# Refining a minibinder against a HIT family protein

The target is a HIT family protein from a Euryarchaeota archaeon, and the binder is an 88-residue helical miniprotein. All structures and binding outcomes here come from computation, not from measurement.

Target sequence: MASIFTKIINGEIPGHFILQRSDVVAFLDVFPRSSGHTLVVPTREIQYLRDLRQEEVSSLFVVVHQVARRLHEILGCEDCSIIINDGPAAGQEIPHIHVHIIPRWPEDGSTPLTNILPINSLENPDHESLANLADHLSF

Starting binder: HKSSKELREERAAREFAEARKTPSGRRVLDEFLRILEIDPENPDPAKEFMKKHSNREADILMAKFNYMLELQDKKNAASGKEPTRRKR

Co-folded model of the target and the binder:
């Protein structure tokens, strides 16, 4: 069955669109973290960032840029949080990749991203382990 | 004690039953269920709704269902028809 976002994109259920392109849409979150909280969504139903084509990644982030500018221009927020929860363990609740753009305000009561996972240690880092990991991951 | 999923099922059952009380509310509900691939004749559509959807998806879809009712109510008011649901 098509995702909720695909149903919104296809006009089967209503959405509050800011922008509609053939390849990317932007619409308001109905449970916003702040006024103007926007979801930017590719029209192809793909769950993970790693599975988008390079041109789709580019088109997605062009629209992210445009929406962030529009929120600043219209709502006056100087700052936005731009977040991708890429997969269920990261907090993806709809299995269709989407970028959250959340207007931020001084003293809006939120915490920085450091509260997602704790820092394991305040000690000096294990540079040998970091070097080994970087070597395994390099491509 | 009821799980968060059971509470959502009960809310959906109430919202669906309320919409069924009027002809236009029934039509919106039937369209909503059809979009979700739930048979409008299903005797327990709220159970099927929660079976097909996570808690977060259900929350979004219920908000969308209420929005569909609001859109229909705007059409009904413009044409002199009764609302999809009566206020208490």
């Amino acid at each position: 069955m098509a995702s909720i976002f695909t149903k919104i994109i296809n006009g089967e259920i209503p959405g509050h669109f800011i922008l509609q392109r053939s390849d990317v849409v932007a619409f308001l979150d109905v449970f916003p973290r702040s006024s103007g909280h926007t979801l930017v969504v590719p029209t192809r139903e793909i769950q993970y960032l790693r599975d988008l084509r390079q041109e789709e990644v580019s088109s997605l982030f062009v629209v992210v840029h445009q929406v962030a500018r529009r929120l600043h221009e219209i709502l006056g927020c100087e700052d936005c949080s731009i977040i991708i929860n890429d997969g269920p363990a990261a907090g993806q609740e709809i299995p269709h990749i989407h970028v959250h753009i959340i207007p931020r305000w001084p003293e809006d009561g939120s915490t920085p991203l450091t509260n997602i996972l704790p820092i394991n240690s305040l000690e000096n880092p294990d540079h040998e382990s970091l070097a080994n990991l970087a070597d395994h991951l390099s491509f | 004690h009821k799980s968060s999923k059971e509470l959502r099922e009960e809310r959906a059952a109430r919202e669906f039953a309320e919409a069924r009380k009027t002809p236009s509310g029934r039509r919106v509900l039937d369209e909503f269920l059809r979009i979700l691939e739930i048979d409008p004749e299903n005797p327990d559509p709220a159970k099927e709704f929660m079976k097909k959807h996570s808690n977060r998806e259900a929350d979004i879809l219920m908000a969308k269902f209420n929005y569909m009712l609001e859109l229909q109510d705007k059409k009904n008011a413009a044409s002199g028809k009764e609302p999809t649901r009566r206020k208490r």

The binder lays its fourth helix across a largely nonpolar patch. At one end, its Arg56 forms salt bridges with target Asp29 and Glu93. In the middle, binder Ile60 sits against target Ile4, Phe31 and Ile94. Farther along, binder Lys64, Tyr67, Met68 and Leu71 gather around target Pro14. From helix 2 and the following loop, binder Ile35, Leu36 and Glu37 reach the target's N-terminal region.

Each step mutates the binder and is compared with the template, the best design so far.

Step 1. Mutating lysine 64 to arginine, methionine 68 to alanine and leucine 71 to tyrosine gives a design that ranks far worse. All three original residues touch target Pro14, with Lys64 hydrogen bonding to its backbone. The variant cannot be placed reliably, so disturbed packing around the proline is only a possible cause.

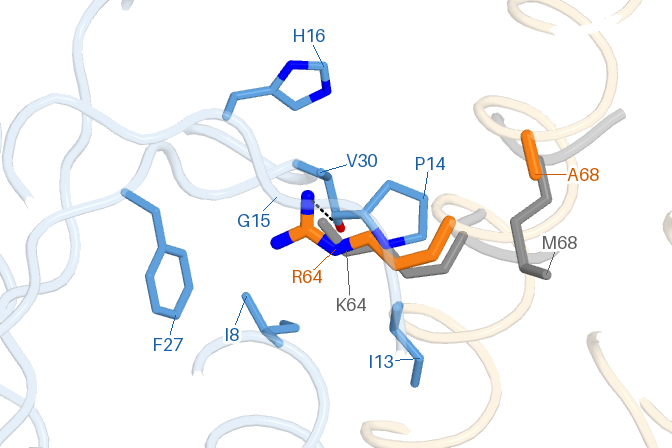
Lysine 64 to arginine and methionine 68 to alanine near target Ile8 and Pro14, with old side chains gray, new ones orange and target residues blue. Each close-up shows one of several predicted models, with close polar atoms joined by dashes; a bond that most other predictions lack is treated as absent in the text.

Step 2. With aspartate 59 to serine, tyrosine 67 to alanine and leucine 71 to isoleucine, the design is predicted to bind worse. Ser59 still meets target Phe31, but Ala67 loses target His16, and both it and Ile71 only graze Pro14. Thinner packing at this end of helix 4 is the likely cost.

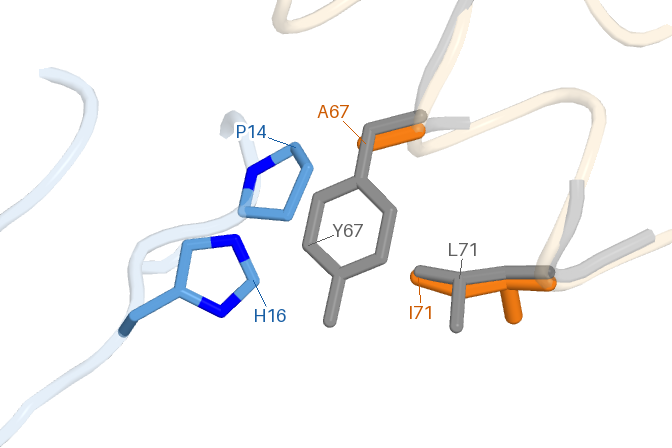
Tyrosine 67 to alanine and leucine 71 to isoleucine beside target Pro14 and His16.

Step 3. Lysine 52 to glutamate, leucine 61 to isoleucine and methionine 68 to tyrosine are together computed to be very unfavorable. In the template, Lys52 on helix 3 brushes target Met1, while Leu61 and Met68 rest on target Ile4 and Pro14. Reshaping those two side chains may spoil the fit, though no dependable pose shows it.

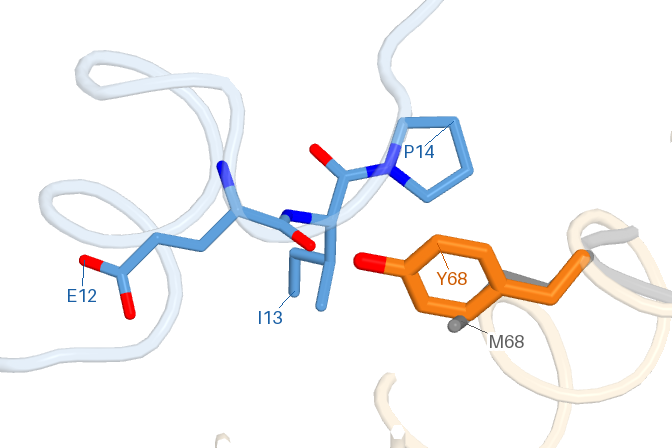
Methionine 68 to tyrosine, overlaid on the template's pose near target Glu12, Ile13 and Pro14.

Step 4. After leucine 36 to arginine, tyrosine 67 to glycine and leucine 71 to tyrosine, the modelled interface deteriorates sharply. The binder's position becomes uncertain. Arginine would bring a positive charge to where Leu36 touches target Lys7, and glycine removes the ring covering target Pro14 and His16 while probably loosening the helix.

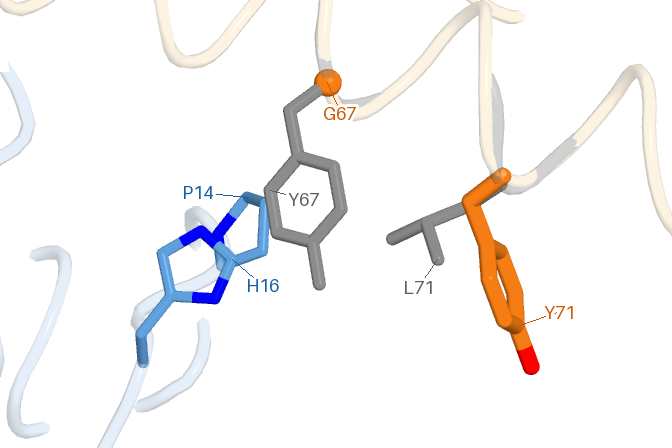
Tyrosine 67 to glycine and leucine 71 to tyrosine, overlaid on the template's pose by target Pro14 and His16.

Step 5. Changing leucine 36 to methionine, aspartate 59 to tyrosine and leucine 71 to isoleucine is predicted to be strongly deleterious. The original residues contact target Lys7, Phe31 and Pro14, respectively. With three separate sites altered and no trustworthy complex, the contacts do not identify a cause.

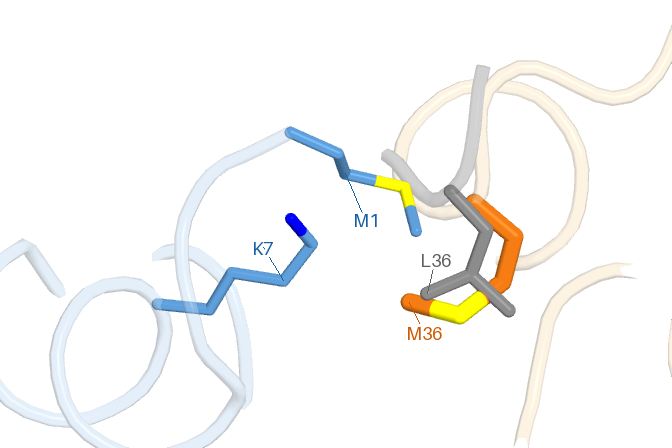
Leucine 36 to methionine beside target Met1 and Lys7.

Step 6. The variant with serine 54 to threonine, alanine 63 to glutamate and tyrosine 67 to glutamine ranks better. Gln67 stays against target Pro14, and its amide suits target His16, with which it now forms a hydrogen bond. Glu63 keeps target Val30 but gives up Phe31, and loop residue 54 still only skims target Glu93. The new bond may help, though its share is not isolated. All three mutations enter the template.

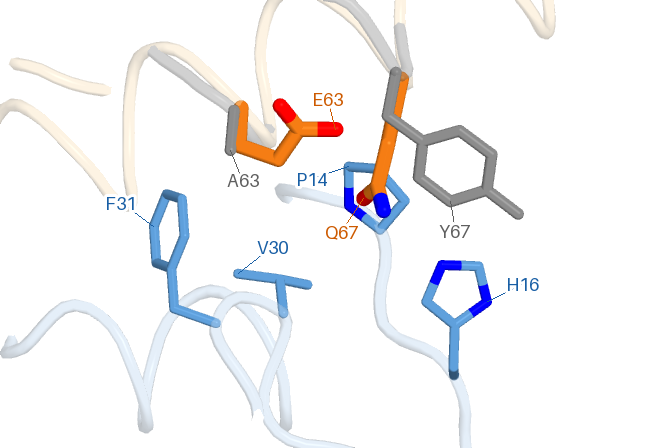
Tyrosine 67 to glutamine and alanine 63 to glutamate with target Pro14, His16, Val30 and Phe31.

Step 7. With leucine 36 to aspartate, methionine 68 to arginine and leucine 71 to glutamine, the design is predicted to bind much worse than the new template. Three nonpolar side chains that lie on target Lys7 or Pro14 become charged or polar. Losing that hydrophobic cover could explain why no clear binding mode emerges.

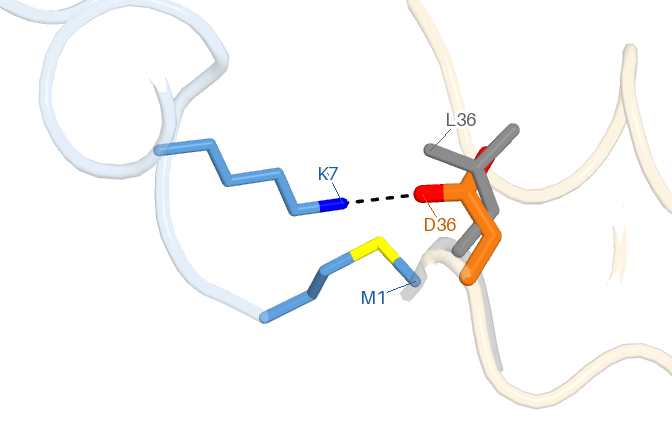
Leucine 36 to aspartate near target Met1 and Lys7.

Step 8. Isoleucine 35 to alanine, isoleucine 60 to phenylalanine and glutamine 67 to asparagine rank far worse as a set. The new contacts are uncertain, but each change carries a risk. Alanine offers less to target Lys7, Glu12 and Ile13, phenylalanine may crowd target Ile4, Phe31 and Ile94, and asparagine may fall short of target His16.

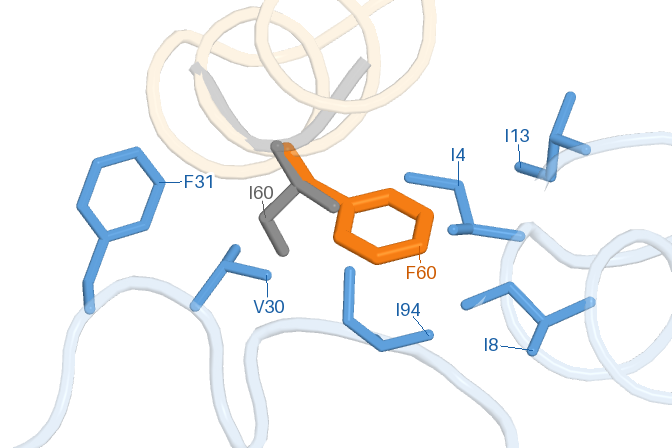
Isoleucine 60 to phenylalanine, overlaid on the template's pose among target Ile4, Phe31 and Ile94.

Step 9. The combination of isoleucine 35 to proline, glutamate 63 to aspartate and leucine 71 to glutamate is computed to be highly unfavorable. It yields no convincing complex. Proline could distort helix 2 where it meets target Lys7, Glu12 and Ile13, while the other mutations shorten a side chain on target Val30 and put a charge beside Pro14.

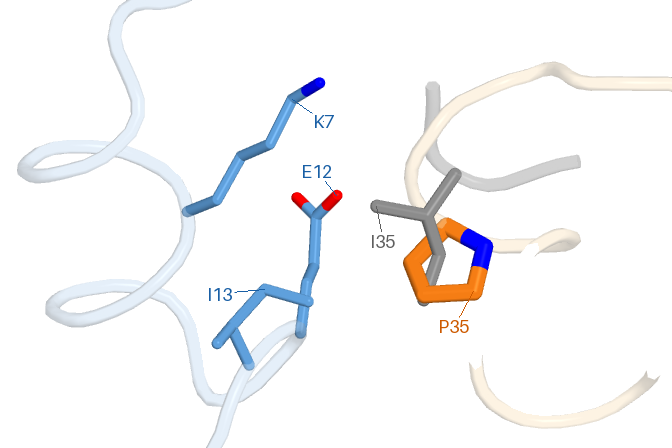
Isoleucine 35 to proline beside target Lys7, Glu12 and Ile13.

Step 10. On mutating isoleucine 35 to tyrosine, glutamate 57 to histidine and glutamine 67 to tryptophan, the modelled interface deteriorates greatly. Rings replace side chains that lie against target Ile13, Ile4 and Pro14, and the amide that bonds to target His16 is gone. Crowding is plausible, but the placement is too doubtful to confirm it.

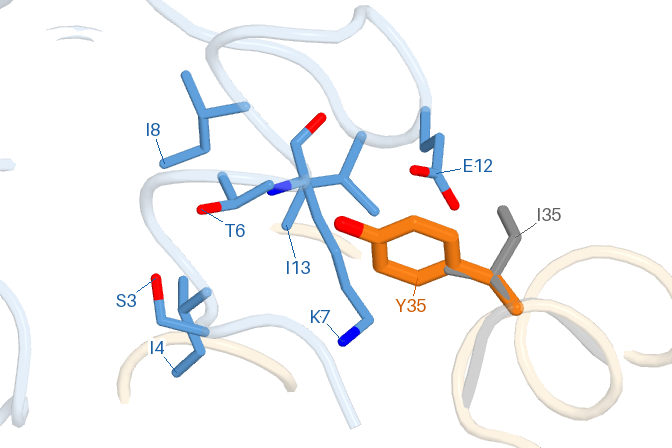
Isoleucine 35 to tyrosine, overlaid on the template's pose near target Lys7, Glu12 and Ile13.

Step 11. Glutamate 37 to glycine, arginine 56 to proline and glutamate 63 to glutamine are jointly predicted to be very deleterious. The template's Arg56 touches target Phe31 and pairs with Glu93. Proline cannot make that salt bridge, and glycine removes the side chain on target Met1. Either loss might contribute to the lack of a settled pose.

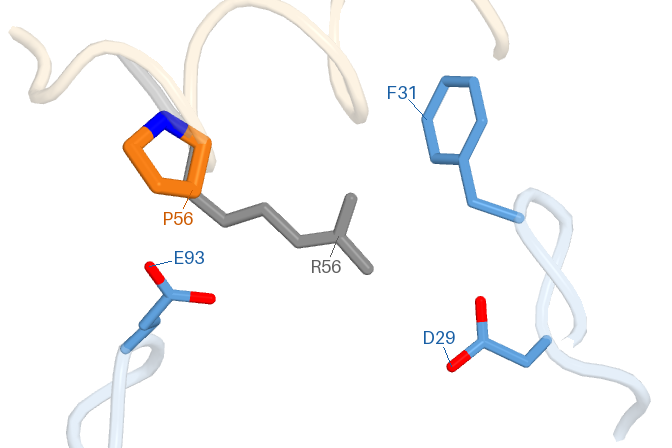
Arginine 56 to proline, overlaid on the template's pose by target Asp29, Phe31 and Glu93.

Step 12. A design carrying glutamate 37 to glycine, glutamine 67 to arginine and methionine 68 to valine ranks much worse. Its position on the target is unresolved. Arginine may not reproduce glutamine's hydrogen bond to target His16, and valine has less reach toward target Pro14 than methionine, besides being less suited to a helix.

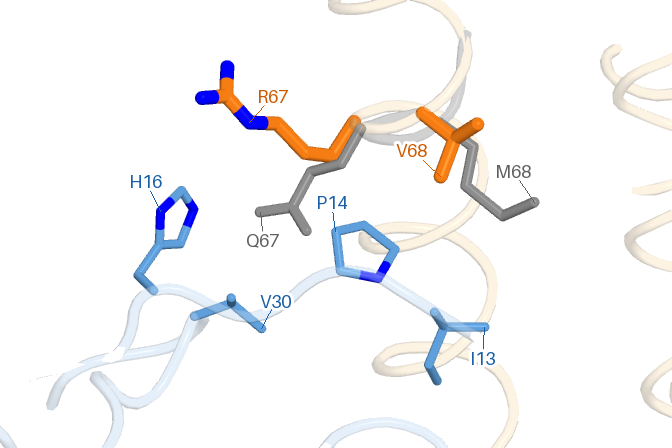
Glutamine 67 to arginine and methionine 68 to valine, overlaid on the template's pose near target Pro14 and His16.

Step 13. With lysine 47 to alanine, lysine 64 to tyrosine and glutamine 67 to tyrosine, the design is predicted to bind better. Tyr64 keeps target Ile8 and Ile13 and trades Pro14, including the backbone hydrogen bond, for Val30. Tyr67, the starting residue, again lies on target Pro14 and His16, without glutamine's hydrogen bond. Position 47 in helix 3 has no lasting contact either way. Aromatic packing may outweigh the lost bonds, and all three mutations join the template.

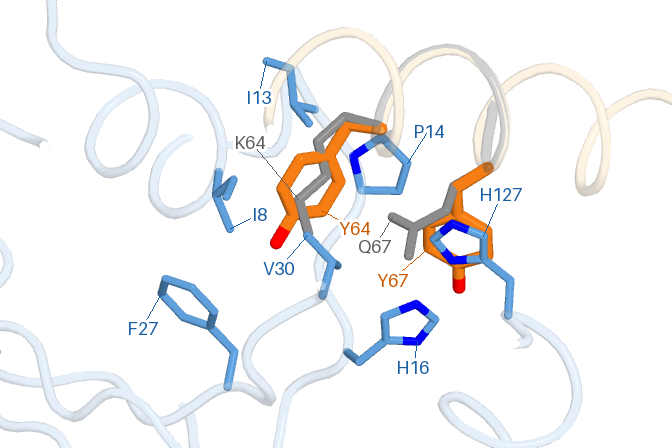
Lysine 64 to tyrosine and glutamine 67 to tyrosine by target Ile8, Ile13, Pro14, His16 and Val30, with the earlier binder overlaid on the variant's pose.

Step 14. Isoleucine 35 to valine, leucine 36 to tyrosine and glutamate 37 to tryptophan are computed to be strongly unfavorable against this template. These consecutive positions cover target Met1, Lys7, Glu12 and Ile13. Trimming one and enlarging two may mismatch that edge of the site, although there is no reliable structure to inspect.

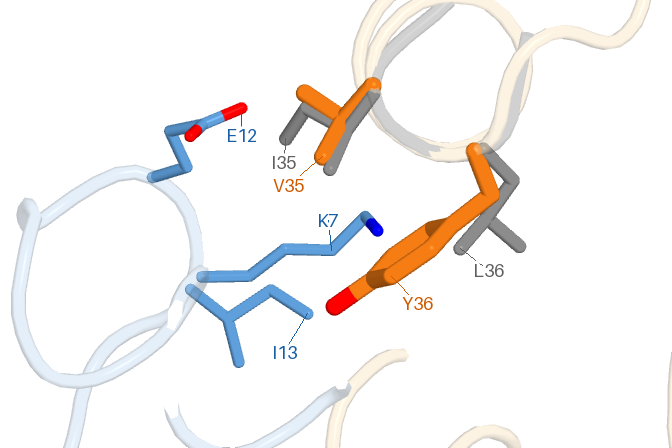
Isoleucine 35 to valine and leucine 36 to tyrosine, overlaid on the template's pose beside target Lys7, Glu12 and Ile13.

Step 15. Following isoleucine 35 to asparagine, glutamate 37 to phenylalanine and tyrosine 64 to methionine, the modelled interface deteriorates severely. Both Ile35 and Tyr64 touch target Ile13 in the template. Making one polar and taking the other's ring may uncover this hydrophobic spot, but the variant's contacts cannot be read with confidence.

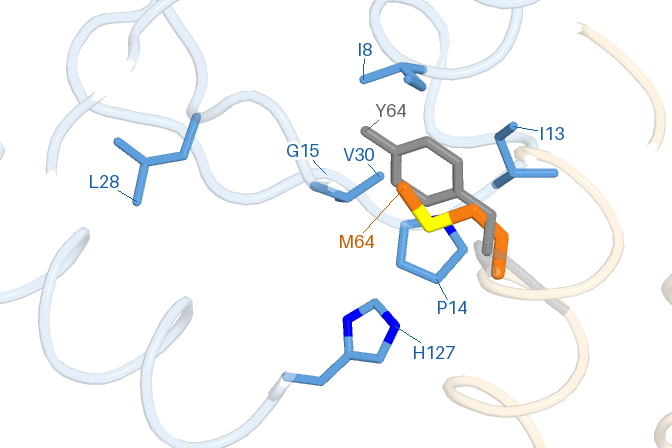
Tyrosine 64 to methionine among target Ile8, Ile13 and Val30.

Step 16. Mutating isoleucine 35 to arginine, leucine 61 to isoleucine and tyrosine 64 to phenylalanine is predicted to be highly deleterious. No credible arrangement results. Arg35 could repel target Lys7, and Ile61 changes the shape offered to target Ile4. Phenylalanine lacks only tyrosine's hydroxyl, but in this company it cannot show whether that group matters.

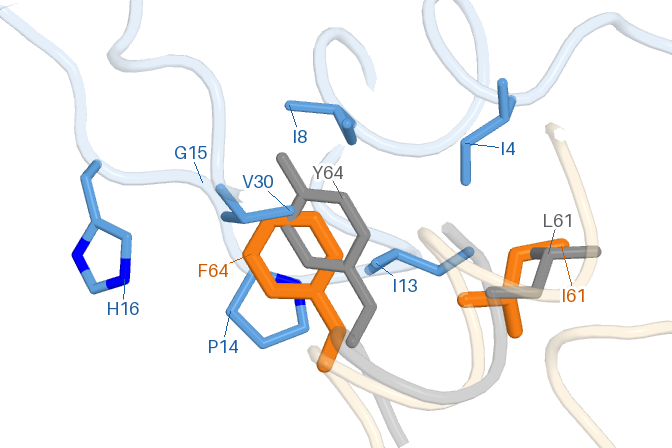
Tyrosine 64 to phenylalanine and leucine 61 to isoleucine near target Ile4, Ile8, Ile13 and Val30.

Step 17. The variant with arginine 56 to methionine, glutamate 57 to lysine and glutamate 63 to glycine ranks far worse. Met56 touches target Glu93 without a salt bridge, Lys57 meets target Ile94 instead of Ile4, and Gly63 loses target Val30 and hardly reaches Phe31. Elsewhere, binder Leu36, Asp59 and Ile60 lose target Lys7, Phe31 and Ile4, respectively. Gains such as a hydrogen bond from the Ile35 backbone to target Lys7 apparently do not compensate.

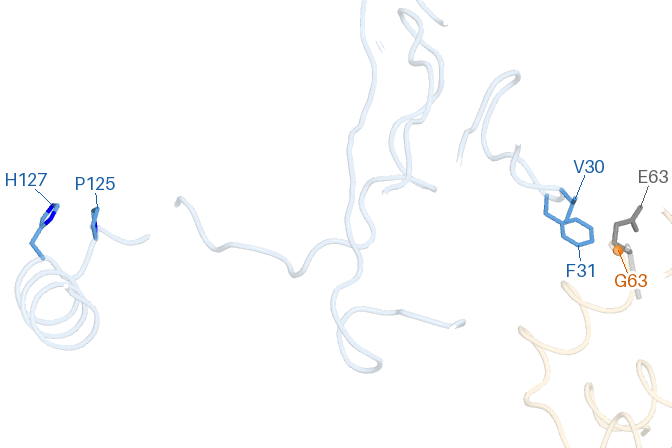
Glutamate 63 to glycine beside target Val30 and Phe31.

Step 18. With glutamate 9 to lysine, tyrosine 64 to leucine and glutamate 82 to glycine, the design is predicted to bind worse. Positions 9, in helix 1, and 82, in a loop, make no persistent target contact before or after. Leu64 holds target Ile8 and Ile13 but misses Val30. This suggests that tyrosine's reach is useful, although indirect effects of the other mutations remain possible.

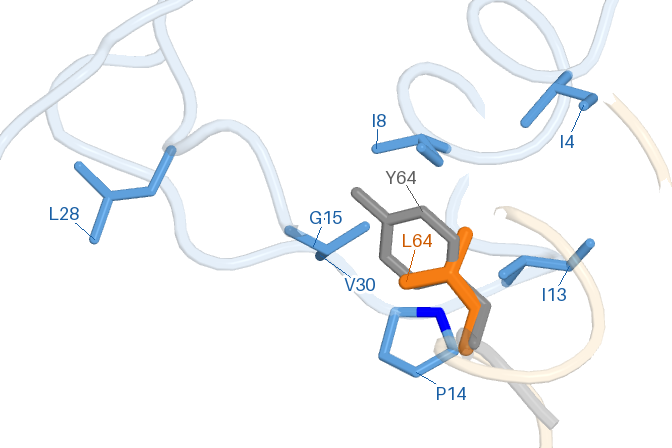
Tyrosine 64 to leucine among target Ile8, Ile13 and Val30.

Step 19. Leucine 61 to valine, glutamate 63 to lysine and tyrosine 64 to lysine are together computed to be very unfavorable. Val61 still touches target Ile4, Lys63 and Lys64 hydrogen bond to the backbones of target Val30 and Pro14, and binder Glu57 gains target Ile94. Position 64 does lose Val30, but the contacts alone hardly explain so large a drop. Partly burying two lysines may cost more than their bonds return.

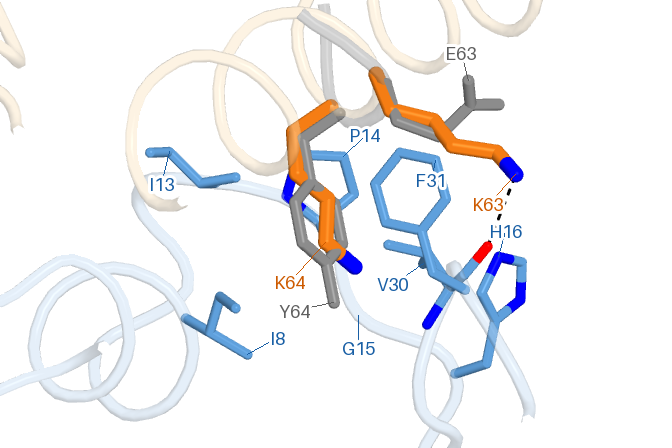
Tyrosine 64 to lysine and glutamate 63 to lysine near target Ile13, Pro14, Val30 and Phe31.

The best design is the template from step 13, which ranks better than the start and has a confidently predicted interface. Its net mutations are lysine 47 to alanine, serine 54 to threonine, alanine 63 to glutamate and lysine 64 to tyrosine.

Final binder: HKSSKELREERAAREFAEARKTPSGRRVLDEFLRILEIDPENPDPAAEFMKKHTNREADILMEYFNYMLELQDKKNAASGKEPTRRKR

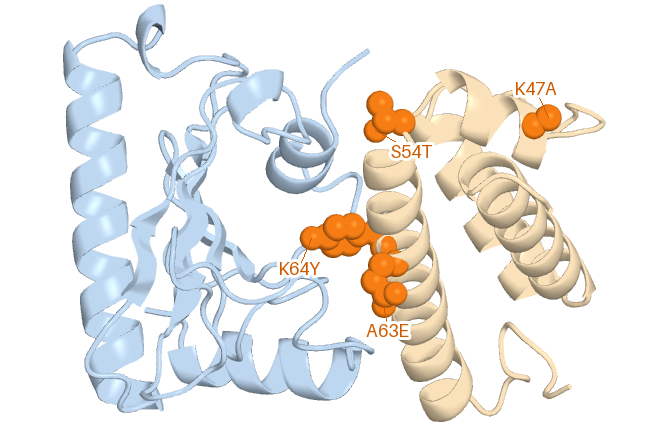
The final complex, with the target pale blue, the binder pale orange and side chains that differ from the start as orange spheres.

For this target, the predictions favor a helix that covers the nonpolar patch from end to end. Binder Ile60 and Leu61 supply aliphatic packing on target Ile4, with Ile60 also meeting Phe31 and Ile94. Tyrosine at 64 spans target Ile8, Ile13 and Val30. Binder Met68 and Leu71 cover target Pro14, and position 67 appears to need enough length to engage both Pro14 and His16, as tyrosine and glutamine do.

Around that core, the favored designs keep Arg56 paired with target Glu93, a side chain at 63 resting on target Val30, and the hydrophobic Ile35 and Leu36 against target Lys7. Every variant that alters position 35 or 36 ranks far worse, though mutations always come in threes, so these preferences are inferences.

The predictions argue against proline or glycine at contact positions, added charge or much smaller side chains around target Pro14, and extra bulk at binder positions 35 to 37. They also give no automatic reward for hydrogen bonds: on this surface, well-fitted nonpolar contact appears to be the better guide.